A binder for this site has to cover exposed nonpolar side chains while satisfying the charges scattered among them. The target is an MmcQ/YjbR family DNA-binding protein from Cellulomonas, and the site is largely helical, with leucines and alanines set among many carboxylates and a few arginines.

Target sequence: MATWEDVAAAVTALPDTAEPTPRRWTAHGRGLVWERPLRRSDHEALGPDAWPGEIVCVRTPDLDAKDALLASAPDVWFTTPHFHGYPAVLARLERLDADEAAEVVTDGWLSLVPRRTARAWLDAHPEVAPG

Starting nanobody (VHH): QVQLQESGGGLVQAGGSLRLSCAASGTDIYLYTTGWYRQAPGKEREFVAAITWSGRTYYADSVKGRFTISRDNAKNTVYLQMNSLKPEDTAVYYCAVRDVFGGDGGRPTYWGQGTQVTVSS

Backbone model:
């Protein structure tokens, strides 16, 4: 569903971002979204659930946002003990919708950049169909 | 300070519908991700639905297709339309808002006081 090109496009649409190393993106110098292959300890923790495909890690605004993603689509979003208590979530890239990837990356970005930057961006990108 | 007022709970027969409302004051609701959570007696609080600043929605698997979250920015209110209710949906439902701006030390989650939903067989 989503590709690394979709992830890159989502980040480049946002100001104050960079890709200091391939498939690792920052917002205001802080980690935003990155390729995160499973390590040995992750395989031990996940067992048969270990995803053999591409894995992207995305910074979430907080732990509640992380939990909401995990609850909403557990076949897409997951976590490991390594990430316990850390506001980032993993996705099975091939199962992630490209529009959802852009939304989640943007949510993370809003939480990482200065408030003035985030507010200006929000004011320029209002909700499409406010009720 | 952000204040949340929940309403719309009550007793309903299985298969029925309710609409919950979460009216916000002290801020503009679109600057927050708004979620609905529920807690049945003896169970942990669980995620039900959320709506983000852009209007994108997320649902727990157990409510997909039956529940719809929406937002009215002019009324500063988030709604949860609950259709095809089942006895397992019985819980206290809480709305919560989280600031989209997390950077410098984060923002607290603001919770409503909850509204009881009871679905009879």
């Amino acid at each position: 569903m989503a590709t690394w090109e979709d992830v890159a496009a989502a980040v480049t649409a946002l100001p104050d971002t960079a890709e200091p190393t391939p498939r690792r993106w920052t917002a205001h110098g802080r980690g935003l979204v990155w390729e995160r292959p499973l390590r040995r300890s992750d395989h031990e923790a996940l067992g048969p659930d270990a995803w053999p495909g591409e894995i992207v890690c995305v910074r979430t605004p907080d732990l509640d946002a992380k939990d909401a993603l995990l609850a909403s689509a557990p076949d897409v979003w997951f976590t490991t003990p390594h990430f316990h208590g850390y506001p980032a979530v993993l996705a099975r890239l091939e199962r992630l919708d490209a529009d959802e990837a852009a939304e989640v990356v943007t949510d993370g970005w809003l939480s990482l950049v200065p408030r003035r930057t985030a507010r200006a961006w929000l004011d320029a990108h209002p909700e499409v169909a406010p009720g | 300070q952000v204040q949340l007022q929940e309403s719309g709970g009550g007793l309903v027969q299985a298969g029925g519908s309710l609409r919950l409302s979460c009216a916000a004051s002290g801020t503009d609701i679109y600057l927050y991700t708004t979620g609905w959570y529920r807690q049945a007696p003896g169970k942990e609080r669980e995620f039900v639905a959320a709506i983000t600043w852009s209007g994108r929605t997320y649902y727990a698997d157990s409510v997909k297709g039956r529940f719809t979250i929406s937002r009215d920015n002019a009324k500063n209110t988030v709604y949860l339309q609950m259709n095809s209710l089942k006895p397992e949906d019985t819980a206290v439902y809480y709305c919560a808002v989280r600031d989209v701006f997390g950077g410098d030390g984060g923002r607290p989650t603001y919770w409503g006081q909850g509204t009881q939903v009871t679905v009879s067989s």

Every structure and every verdict on binding here comes from computation, not measurement. Residues are numbered sequentially along each chain, not by an antibody scheme.

At the start, the binder's CDR2 meets an acidic helix: T52 and S54 hydrogen-bond to target E103, and W53 to target D107. Binder F47 and Y58 lie around target S72. In CDR3, D99 forms a salt bridge with target R115, and F101 rests along the same helix.

The first mutant combines S54R and G102N, and computed binding stays about level. Serine's hydrogen bond to target E103 gives way to arginine lying against that glutamate, while N102 only grazes target S111. Binder R98 also loses contact with target D64. The starting design remains the baseline.

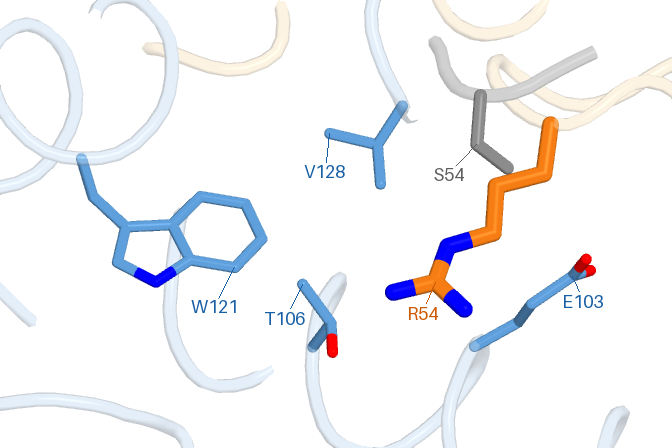
S54R with target E103, T106, W121 and V128, showing the old side chain in gray, the new one in orange and target residues in blue. Each close-up shows one of several predicted models, with close polar atoms joined by dashes; a bond that most other predictions lack is treated as absent in the text.

G55S with R107D is predicted to be harmful. Neither original residue has a steady target contact, and the mutant cannot be placed reliably, so contacts do not explain the loss. An added carboxylate may be unwelcome near so acidic a surface.

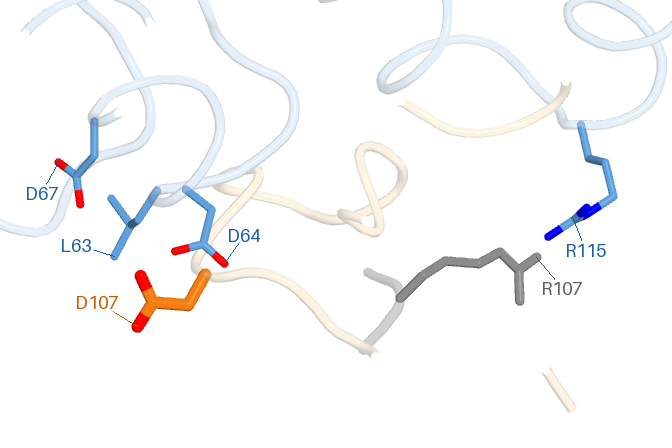
R107D, overlaid on the earlier design's pose, with target L63, D64, D67 and R115.

Pairing I29L with S54R makes computed binding go up. R54 trades serine's hydrogen bond for contact with both target E103 and V128. Binder W53 shifts from target T106 and W121 toward A129, T52 loses its bond to target E103, and G102 gains a backbone hydrogen bond with target L110. Position 29 stays off the interface, so any effect it has is presumably indirect. Since S54R brings no gain alongside G102N, its value may depend on context. This mutant becomes the baseline.

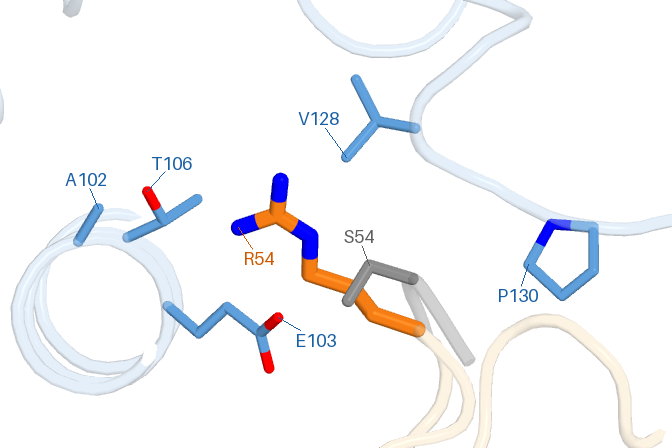
S54R among target A102, E103, T106, V128 and P130.

The R98K, G102L mutant is far less likely to bind, by the model. In the baseline, R98 forms salt bridges with target D62 and D64, and G102 bonds to the backbone of target L110. No dependable pose emerges for the mutant. Leucine may crowd that close backbone approach, though its effect cannot be separated from lysine's.

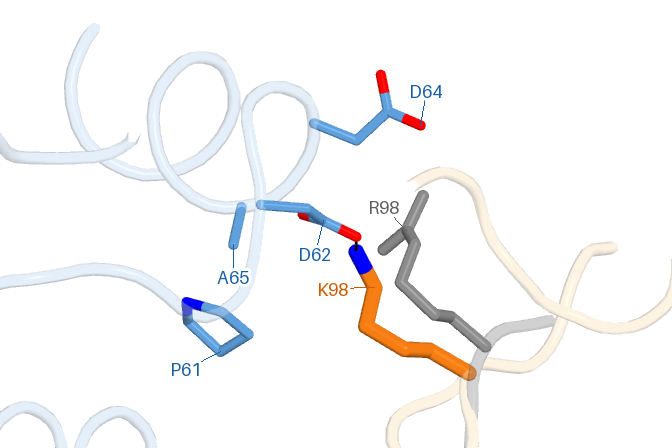
R98K beside target P61, D62, D64 and A65.

R98S plus G103R is predicted to be severely damaging. Serine cannot make the salt bridges of R98, and arginine replaces a glycine whose backbone bonds to target S111. A bulky cation may fit poorly there, but the mutant's placement is too uncertain to tell.

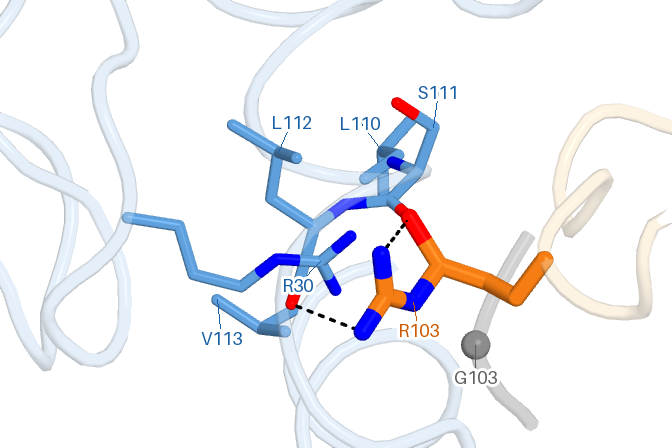
G103R with target R30, L110, S111, L112 and V113.

With W53F and R107Y, computed binding goes down sharply, and the model finds no convincing arrangement. The baseline tryptophan donates a hydrogen bond to target D107 while touching target L110, L122, V128 and A129. Phenylalanine is smaller and has no donor, a plausible cost, although binder R107, which rests on target P61, changes too.

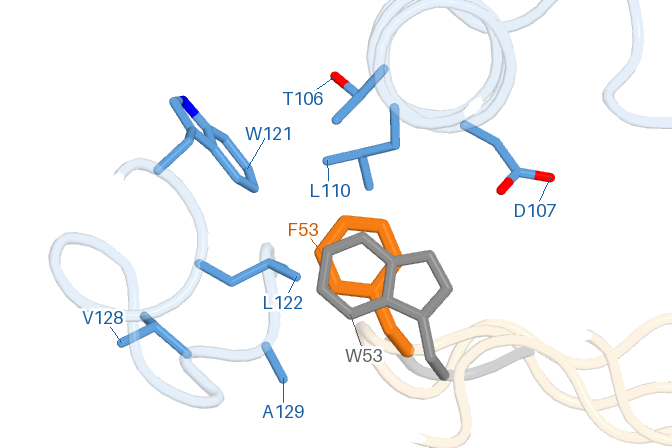
W53F amid target D107, L110, W121, L122, V128 and A129.

G102Q together with R107H is predicted to be very harmful. These positions supply the backbone bond to target L110 and the contact with target P61, respectively, and the mutant's contacts are unresolved. The loop may lack room for glutamine or leucine at 102, although the smaller asparagine appears tolerated in an earlier background.

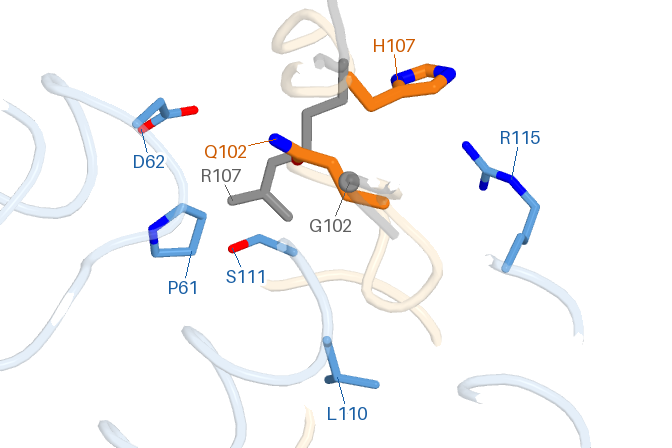
G102Q and R107H with target P61, D62, L110, S111 and R115.

Introducing R54Y and R56I leaves the nanobody much less likely to bind, by the model, and without a reliable pose. Both baseline arginines lie against target E103, with R56 forming a salt bridge to it and also touching target E100. Removing both positive charges probably leaves this acidic patch poorly matched.

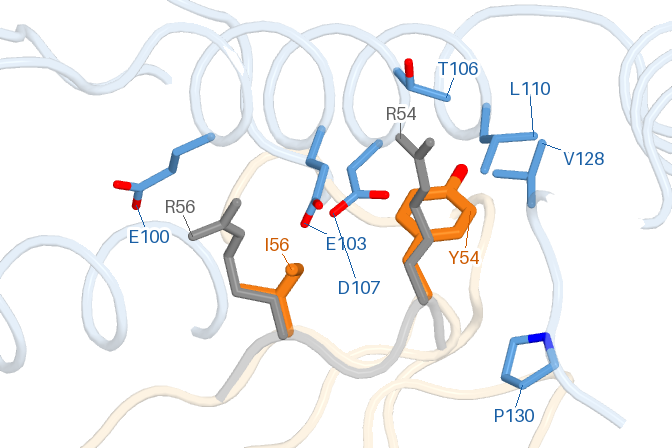
R54Y and R56I, overlaid on the earlier design's pose, with target E100, E103, D107 and V128.

Under L31I and R54S, computed binding goes down. S54 recovers the hydrogen bond to target E103 but gives up V128, and I31 loses leucine's glancing contact with target R119 and L122. Binder W53 returns toward target T106 and W121, and the G102 backbone bond disappears. This reversal suggests that R54 supports the baseline's arrangement, though L31I may share the blame.

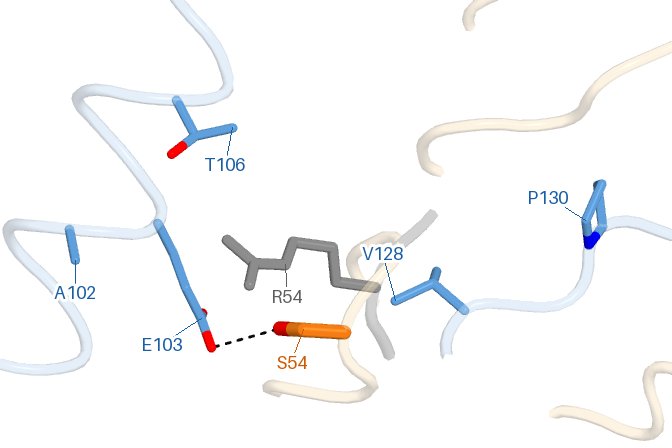
R54S near target A102, E103, T106, V128 and P130.

The combination of T34A and G103S is predicted to be strongly advantageous. Position 34 makes no lasting target contact before or after, and S103 gives up glycine's backbone bond to target S111. The bond from binder G102 to target L110 also goes, while binder L31 settles onto target L122. These contacts hardly explain so large a gain, which may reflect a change in loop shape. Both substitutions enter the baseline.

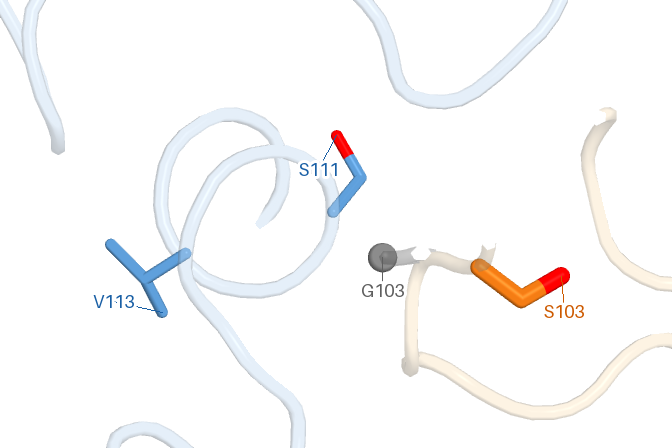
G103S beside target S111 and V113.

R54K with V100Q sends computed binding steeply down. Lysine stays against target E103 but loses arginine's contact with target V128, including a hydrogen bond to its backbone. Binder V100 lies on target L110, whereas the polar Q100 sits against target P61. Binder F101 moves off target R115 and A118 and onto L110. Charge alone may be insufficient at 54, or the lost nonpolar contact at 100 may dominate.

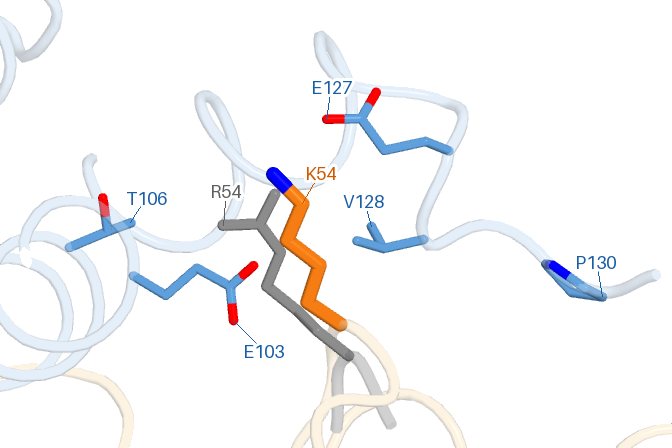
R54K with target E103, T106, E127, V128 and P130.

A mutant carrying R54Y and F101Q is far less likely to bind, by the model. Y54 still reaches target E103 and V128, and adds contacts with target T106 and D107. However, F101 spans target R115, A118, R119 and L122, and Q101 keeps only R115. The nanobody shifts, taking its F47 off target A68 and A71. Losing the ring's broad nonpolar face is a likely cause, though neither substitution is tested alone.

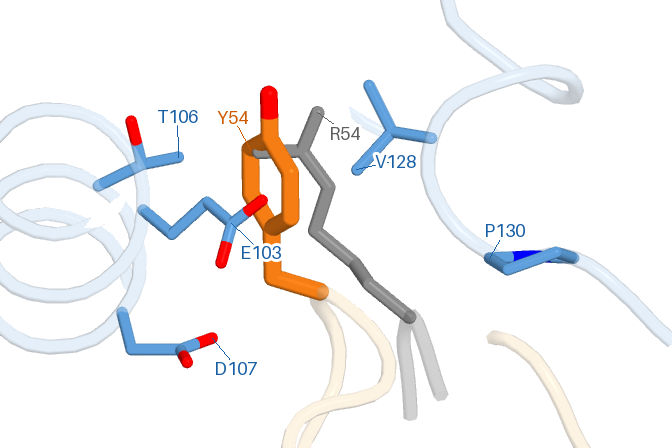
R54Y among target E103, T106, D107, V128 and P130.

Y58H and R107W together are predicted to be highly damaging, and no trustworthy pose results. Y58 covers target L69 and S72 and hydrogen-bonds to target E100, a span that the shorter histidine may not manage. Tryptophan at binder 107 removes a positive charge near target R115, but any relief is evidently outweighed.

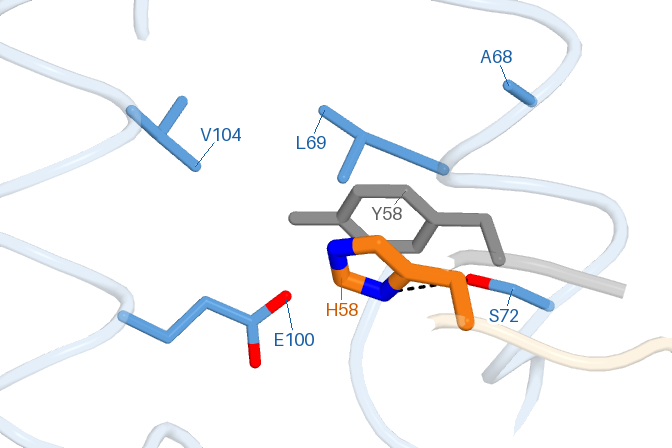
Y58H facing target A68, L69, S72, E100 and V104.

For R54I plus Y58W, computed binding falls a long way. Isoleucine cannot reproduce arginine's hydrogen bond to the backbone of target V128, and tryptophan is bulkier than tyrosine and lacks its hydroxyl for target E100. Either could matter, as the mutant has no well-defined placement.

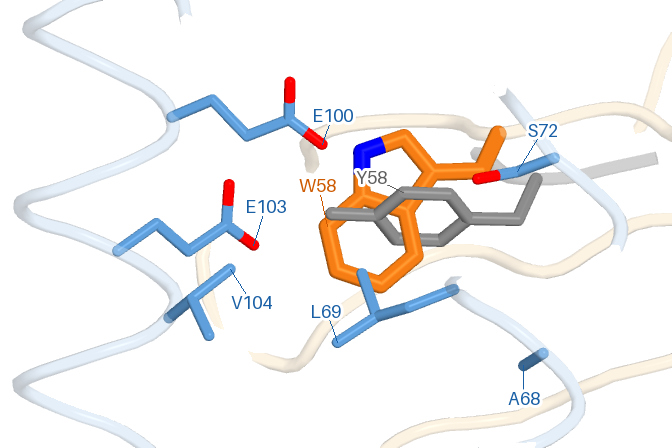
Y58W with target A68, L69, S72, E100, E103 and V104.

Y30S with R98A is predicted to be helpful. Y30 touches target A129 and G131, and R98 forms a salt bridge with target D62, whereas neither replacement holds a target contact. Binder R107 instead leaves the like charge of target R115, lies against target P61 and takes over the bridge to D62. Keeping the ion pair while easing repulsion may explain the gain. Binder R98 is thus dispensable here, which cautions against blaming the earlier R98K and R98S results on that position alone. Both substitutions are kept.

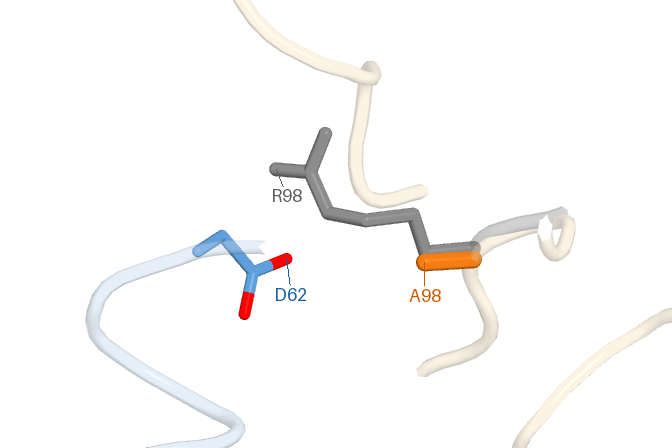
R98A beside target D62.

This mutant is the best design overall, carrying I29L, Y30S, T34A, S54R, R98A and G103S. Its interface is modelled with confidence, and its computed binding is far above that of the start.

Final sequence: QVQLQESGGGLVQAGGSLRLSCAASGTDLSLYTAGWYRQAPGKEREFVAAITWRGRTYYADSVKGRFTISRDNAKNTVYLQMNSLKPEDTAVYYCAVADVFGSDGGRPTYWGQGTQVTVSS

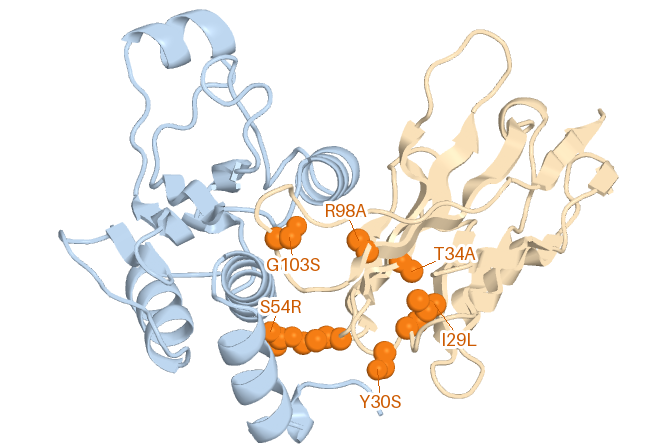
The final complex, with the target pale blue, the binder pale orange and side chains that differ from the start as orange spheres.

The predictions favor a binder whose CDR2 meets the acidic helix with arginines and hydrogen-bonding aromatics: R54 and R56 at target E103, W53 at target D107 and Y58 at target E100. They also favor nonpolar cover from binder L31, V100 and F101 around target L110 and L122, and from binder F47 on target A68 and A71. Binder D99 and R107 supply opposite charges for target R115 and D62, while small residues suit binder positions 30, 34, 98 and 103 in this background.

Because substitutions come in pairs, individual assignments remain inferences. With that caution, the predictions argue against bulky side chains at binder 102 and 103, exchanging the aromatics at 53, 58 and 101, making 100 polar, and replacing the arginines at 54, 56 and 107.